The binder covers a mostly helical surface of a Moraxella phage tail assembly protein, where methionine and phenylalanine side chains form a hydrophobic patch among polar and charged neighbours. It is an 85-residue minibinder that docks mainly through helices 1 and 2.

Target sequence: MSKPISQNANTIKLETPFTTDAGVPIEQVTVKPLVVRQMKTAQKQGGGDDAETETIMIAMSCDLVVEDLDKRFLADYMAVRERFQALNFNRTNGQLDETAIATR

Starting binder: SLEERKMRALRTYGYFFILMVKEGASEEHGAEFLKSVLEDYGANLSEEEARKLFRELYSMVKTHKGSEEELKRKIGEKKMKIINQ

Every structure and outcome here is computed, not measured in an assay. Each mutant is made from, and compared with, the best binder so far, the incumbent.

## Mutant 1: Lys72→Arg

With Lys72→Arg in helix 4, computed binding goes down. The lysine forms a salt bridge with target Asp50. Arginine keeps the charge, but the mutant cannot be placed reliably on the target, leaving the loss unexplained. Lys72 stays.

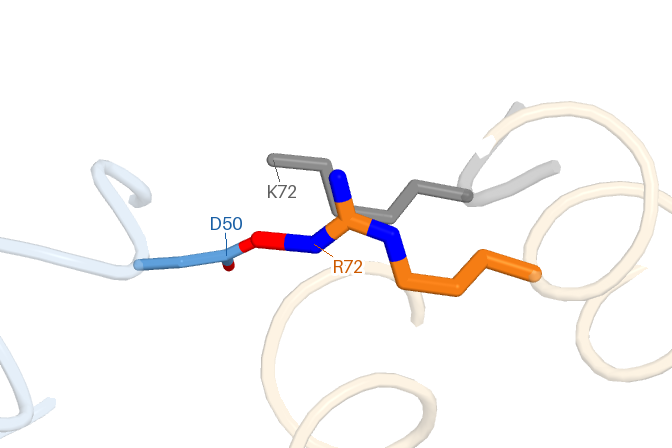
Lys72→Arg beside target Asp50, with the old side chain gray, the new one orange and the target blue. Each close-up shows one of several predicted models, with close polar atoms joined by dashes; the text follows the consensus of the predictions, so the two can differ.

## Mutant 2: Leu19→Asn

Leu19→Asn in helix 1 sends computed binding sharply down and is discarded. The leucine rests against target Gln85 and Phe89, whereas the mutant finds no convincing fit. A small polar amide is probably poor cover for that aromatic ring.

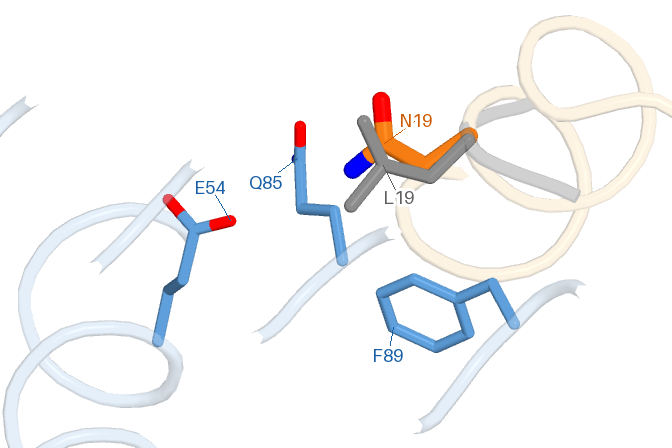
Leu19→Asn with target Glu54, Gln85 and Phe89.

## Mutant 3: Arg8→Phe, Glu32→Leu

Computed binding goes down when Arg8→Phe and Glu32→Leu are combined. Arg8 in helix 1 touches the target's loop at Gly48, while Glu32 in helix 2 has no regular partner. The new docking is uncertain, and neither hydrophobic replacement can be blamed separately. Both are dropped.

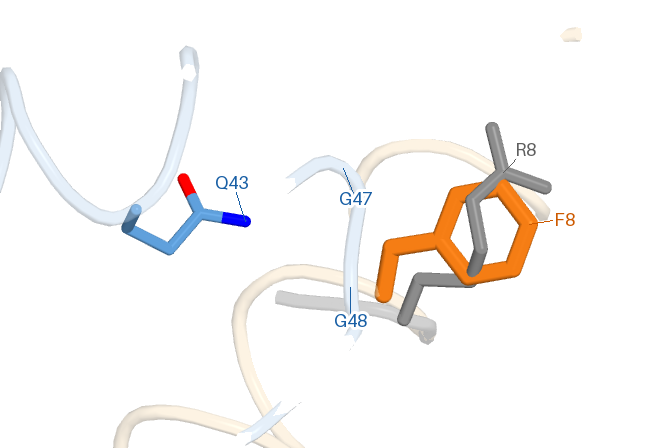
Arg8→Phe near target Gln43, Gly47 and Gly48.

## Mutant 4: Asp40→Tyr

Asp40→Tyr in helix 2 takes computed binding far down. The binder's aspartate lies against target Lys40 in a salt bridge. Tyrosine is bulky and neutral, and losing the charge pair may be why no dependable complex emerges. The starting design remains the incumbent.

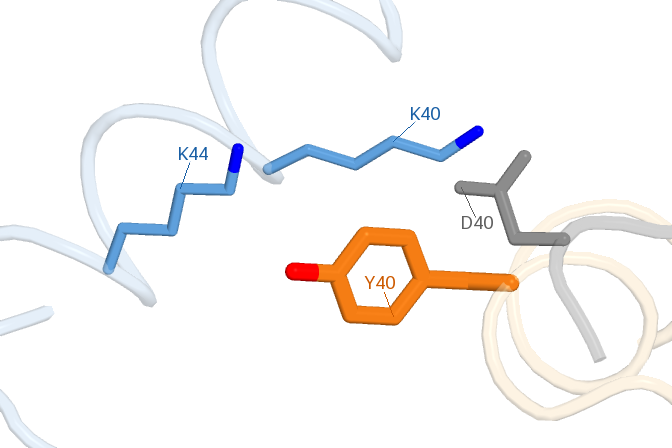
Binder Asp40→Tyr with target Lys40 and Lys44.

## Mutant 5: His29→Gln

With His29→Gln in helix 2, computed binding goes up. Histidine simply leans on target Arg91; glutamine also touches target Asn90 and hydrogen-bonds to the Arg91 backbone. Its flexible amide seems well suited to reaching the main chain.

Elsewhere, binder Gly24 gains a backbone hydrogen bond to target Asn90, binder Glu32 forms a salt bridge with Arg91, and binder Thr12 settles against target Asp50. This mutant becomes the incumbent.

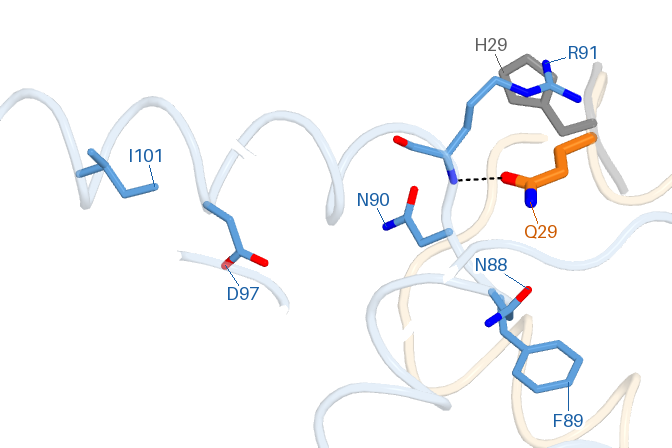
His29→Gln among target Asn88, Phe89, Asn90 and Arg91.

## Mutant 6: Arg5→Lys, Glu23→Asn

Together, Arg5→Lys and Glu23→Asn in helix 1 move computed binding up. Position 5 has no lasting target contact before or after. In the incumbent, Glu23 touches target Gln85, Ala86 and Phe89, hydrogen-bonds to Asn93 and makes a backbone hydrogen bond with Asn90. Asparagine retains only the Phe89 and Asn90 interactions.

The contacts therefore do not explain the gain, and neither mutation can take sole credit. Both are carried forward.

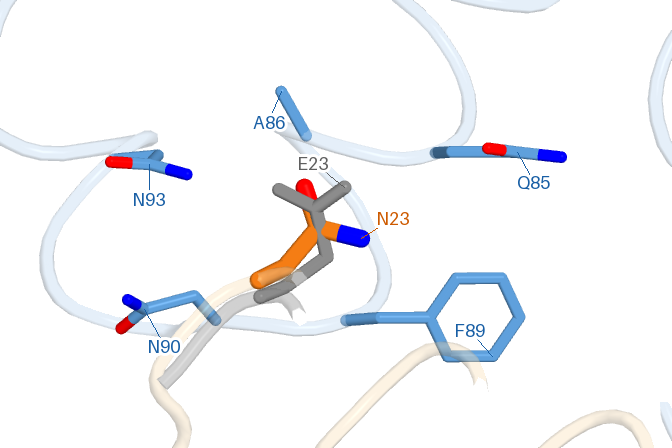
Glu23→Asn with target Gln85, Ala86, Phe89, Asn90 and Asn93.

## Mutant 7: Arg8→Lys

Arg8→Lys leaves computed binding essentially level. Either side chain lies against target Gly48, suggesting that this contact does not need arginine's guanidinium group. The incumbent keeps Arg8.

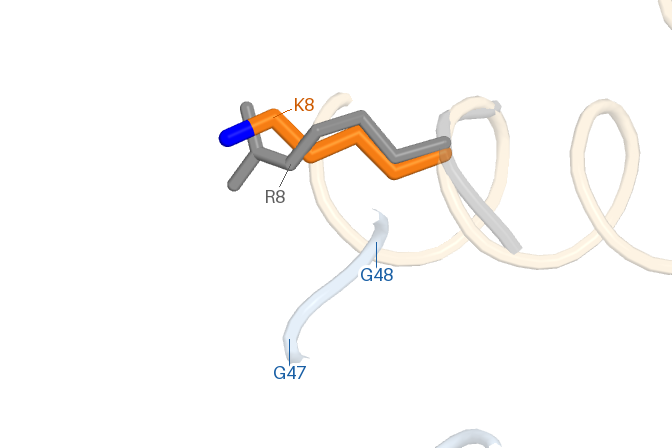
Arg8→Lys beside target Gly47 and Gly48.

## Mutant 8: Asn23→Met

After Asn23→Met, computed binding goes down. Methionine preserves the contact with target Phe89 and the backbone hydrogen bond with Asn90, and also reaches Ala86. However, binder Gln29 loses its contact with target Asn90 and its bond to the Arg91 backbone, while binder Phe16 trades target Met39 for Glu54. The longer side chain may gain local packing at the expense of the wider fit. Asn23 is retained.

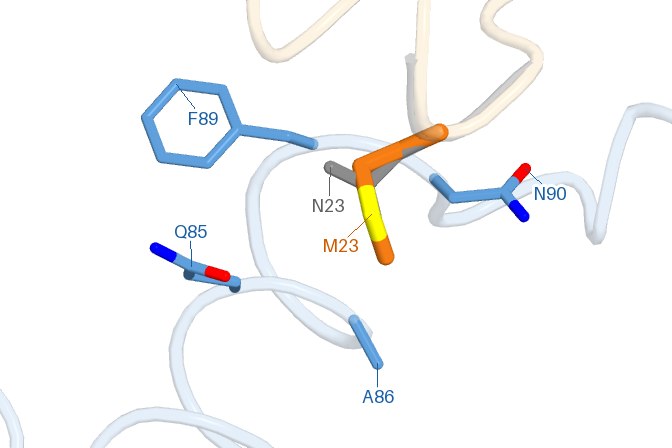
Asn23→Met with target Gln85, Ala86, Phe89 and Asn90, the old binder superimposed on the new pose.

## Mutant 9: Tyr13→His

Computed binding goes steeply down with Tyr13→His in helix 1. Tyrosine lies across target Met39 and Gln43. The smaller, more polar imidazole probably covers them less well, although the mutant's placement is too uncertain to show this. Tyr13 stays.

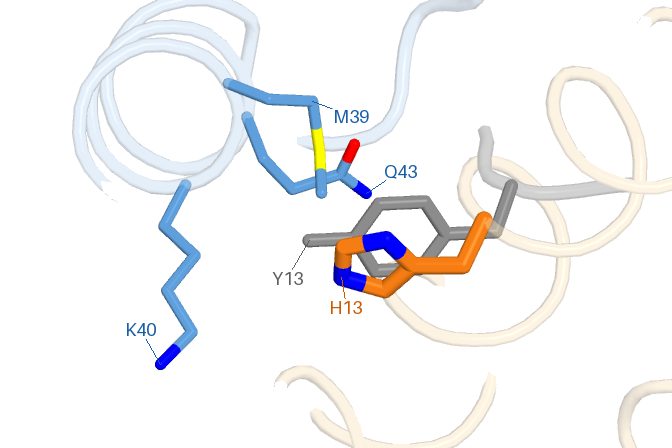
Tyr13→His with target Met39, Lys40 and Gln43.

## Mutant 10: Thr12→Leu

Thr12→Leu in helix 1 drives computed binding far down and is rejected. Threonine sits among target Gln43, Asp50 and Thr53, hydrogen-bonding to Asp50. Leucine yields no trustworthy arrangement, perhaps because it is too long for this niche.

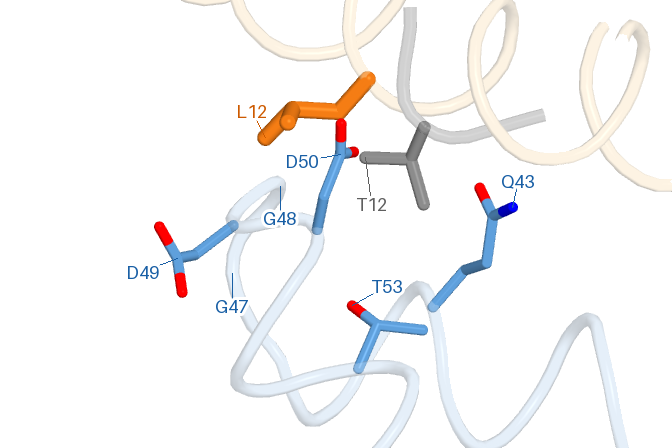
Thr12→Leu among target Gln43, Gly48, Asp50 and Thr53.

## Mutant 11: Thr12→Ala, Leu19→Ile, Phe33→Tyr

Combining Thr12→Ala, Leu19→Ile and Phe33→Tyr brings computed binding down by a wide margin. Alanine offers less to fill the niche by target Gln43 and Thr53, isoleucine changes the branching beside target Gln85 and Phe89, and tyrosine adds a hydroxyl to the ring that meets target Met39. Any of these could matter, and there is no reliable complex to inspect. None is kept.

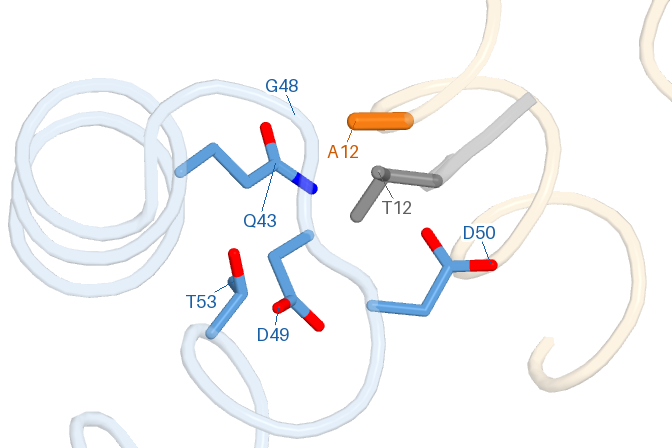
Thr12→Ala with target Gln43, Gly48, Asp50 and Thr53.

## Mutant 12: Thr12→Pro

With Thr12→Pro, computed binding goes sharply down. Proline touches target Gly48 and Thr53 but gives up Gln43 and Asp50. Farther away, binder Asn23 and Gly24 lose their backbone hydrogen bonds to target Asn90, and binder Gln29 exchanges its packing there for a bond to the backbone.

New contacts from binder Ala9 to target Gln43 and binder Phe16 to target Glu54 do not compensate. Lacking a backbone NH, proline plausibly disturbs helix 1 and shifts its seating. The incumbent stands.

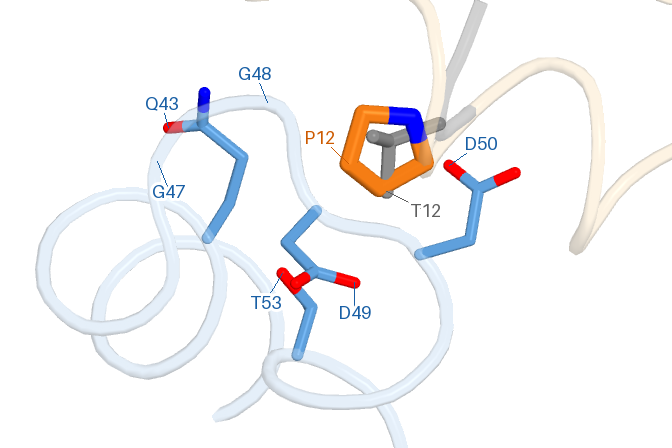
Thr12→Pro near target Gln43, Gly48, Asp50 and Thr53.

## Mutant 13: Phe33→Met

Phe33→Met in helix 2 pushes computed binding up, giving a new incumbent. Both side chains meet target Met39, so the partner alone does not explain the difference. A flexible thioether chain may mould to it better than a rigid ring.

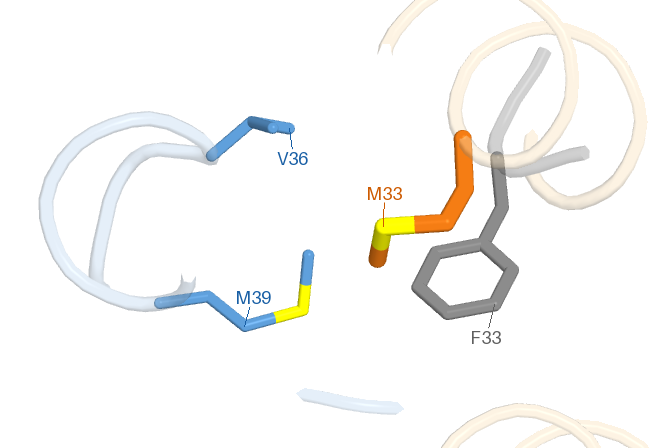
Phe33→Met beside target Val36 and Met39.

## Mutant 14: Leu19→Trp, Met33→Ala, Asp40→Tyr

Leu19→Trp, Met33→Ala and Asp40→Tyr jointly send computed binding far down. No clear docking emerges. Tryptophan could crowd target Gln85 and Phe89, alanine may fall short of target Met39, and tyrosine cannot keep the salt bridge to target Lys40. Only Asp40→Tyr has been tried alone, and its heavy cost then suggests it contributes here. All are discarded.

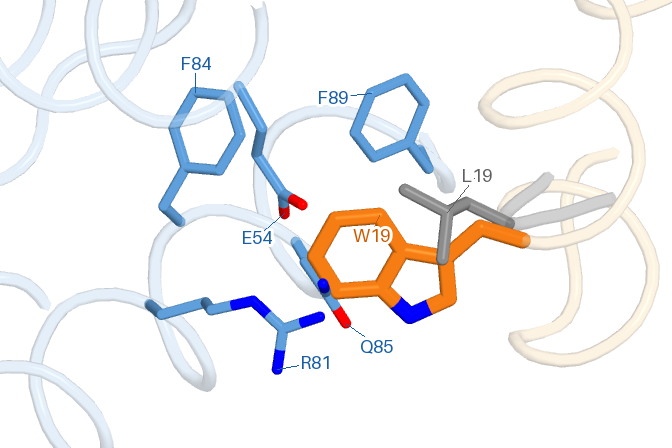
Leu19→Trp with target Glu54, Arg81, Phe84, Gln85 and Phe89, the mutant overlaid on the earlier design's pose.

## Mutant 15: Tyr13→Phe, Met20→Gln, Asp40→Asn

Under Tyr13→Phe, Met20→Gln and Asp40→Asn, computed binding goes a long way down. They remove a hydroxyl near target Met39 and Gln43, make a hydrophobic partner of target Phe89 polar, and neutralize the partner of target Lys40. The latter two look chemically costly, but the effects cannot be separated and the mutant's position is unresolved. The incumbent is unchanged.

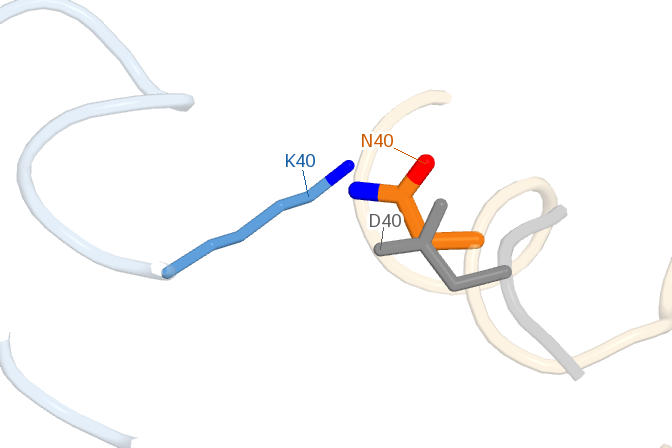
Binder Asp40→Asn beside target Lys40, the mutant overlaid on the earlier design's pose.

## Mutant 16: Thr12→Val, Phe16→Ile, Arg73→Gln

With Thr12→Val, Phe16→Ile and Arg73→Gln, computed binding goes up. Valine, nearly threonine's shape, keeps target Gln43 and Thr53 and adds Gly48, while losing both the packing and the hydrogen bond with Asp50. A helical turn away, isoleucine retains target Met39, Met57 and Phe89 but releases Thr53. Position 73 in helix 4 has no consistent target partner in either form.

Compact, beta-branched side chains may suit this face of helix 1, though no mutation is isolated. All are kept.

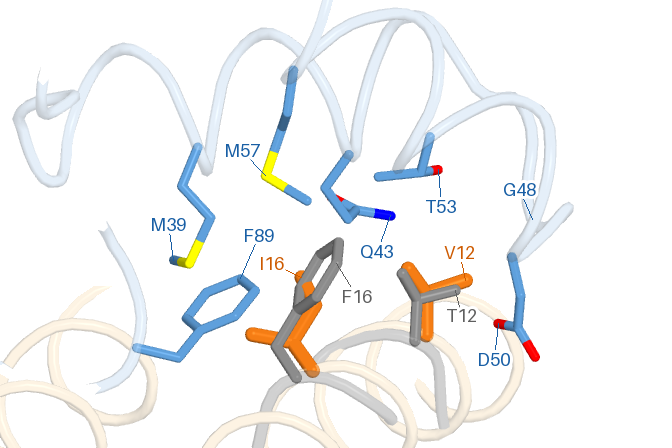
Thr12→Val and Phe16→Ile with target Met39, Gln43, Gly48, Asp50, Thr53, Met57 and Phe89.

## The resulting design and its interface

Mutant 16 is the best overall, with predicted binding far above the start. It carries Arg5→Lys, Thr12→Val, Phe16→Ile, Glu23→Asn, His29→Gln, Phe33→Met and Arg73→Gln.

Final binder: SLEEKKMRALRVYGYIFILMVKNGASEEQGAEMLKSVLEDYGANLSEEEARKLFRELYSMVKTHKGSEEELKQKIGEKKMKIINQ

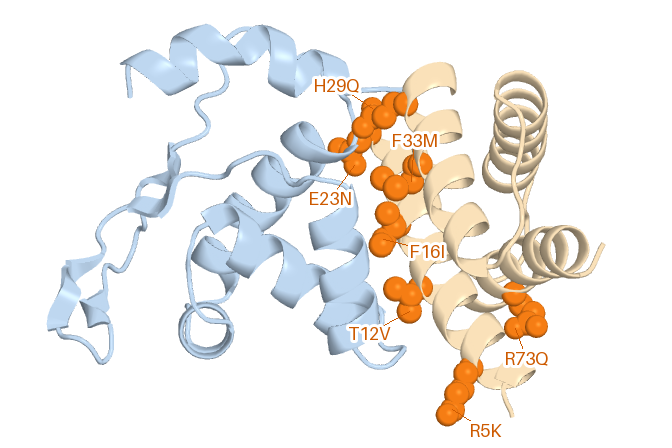
The final complex, with the target pale blue, the binder pale orange and side chains that differ from the start as orange spheres.

The predictions favor hydrophobic cover for target Met39, Met57 and Phe89, supplied by the binder's aromatic Tyr13, aliphatic Ile16 and Leu19, and flexible Met20 and Met33. Binder position 12 appears to need a small beta-branched residue, with the hydroxyl dispensable in the final setting.

Around that core, they favor matched polar groups. Binder Gln29 reaches the backbone of target Asn88 and Arg91, and binder Asn23 and Gly24 make backbone hydrogen bonds with target Asn90. Binder Asp40, Glu32 and Lys72 pair with target Lys40, Arg91 and Asp50, respectively. Binder Tyr15, never varied, hydrogen-bonds to target Glu54 and Arg81.

In the binder, the predictions argue against leucine or proline at 12, histidine at 13, asparagine at 19, methionine at 23, arginine at 72 and giving up the acid at 40. They favor side chains that fit the hydrophobic patch while leaving the surrounding backbone hydrogen bonds and charge pairs in place.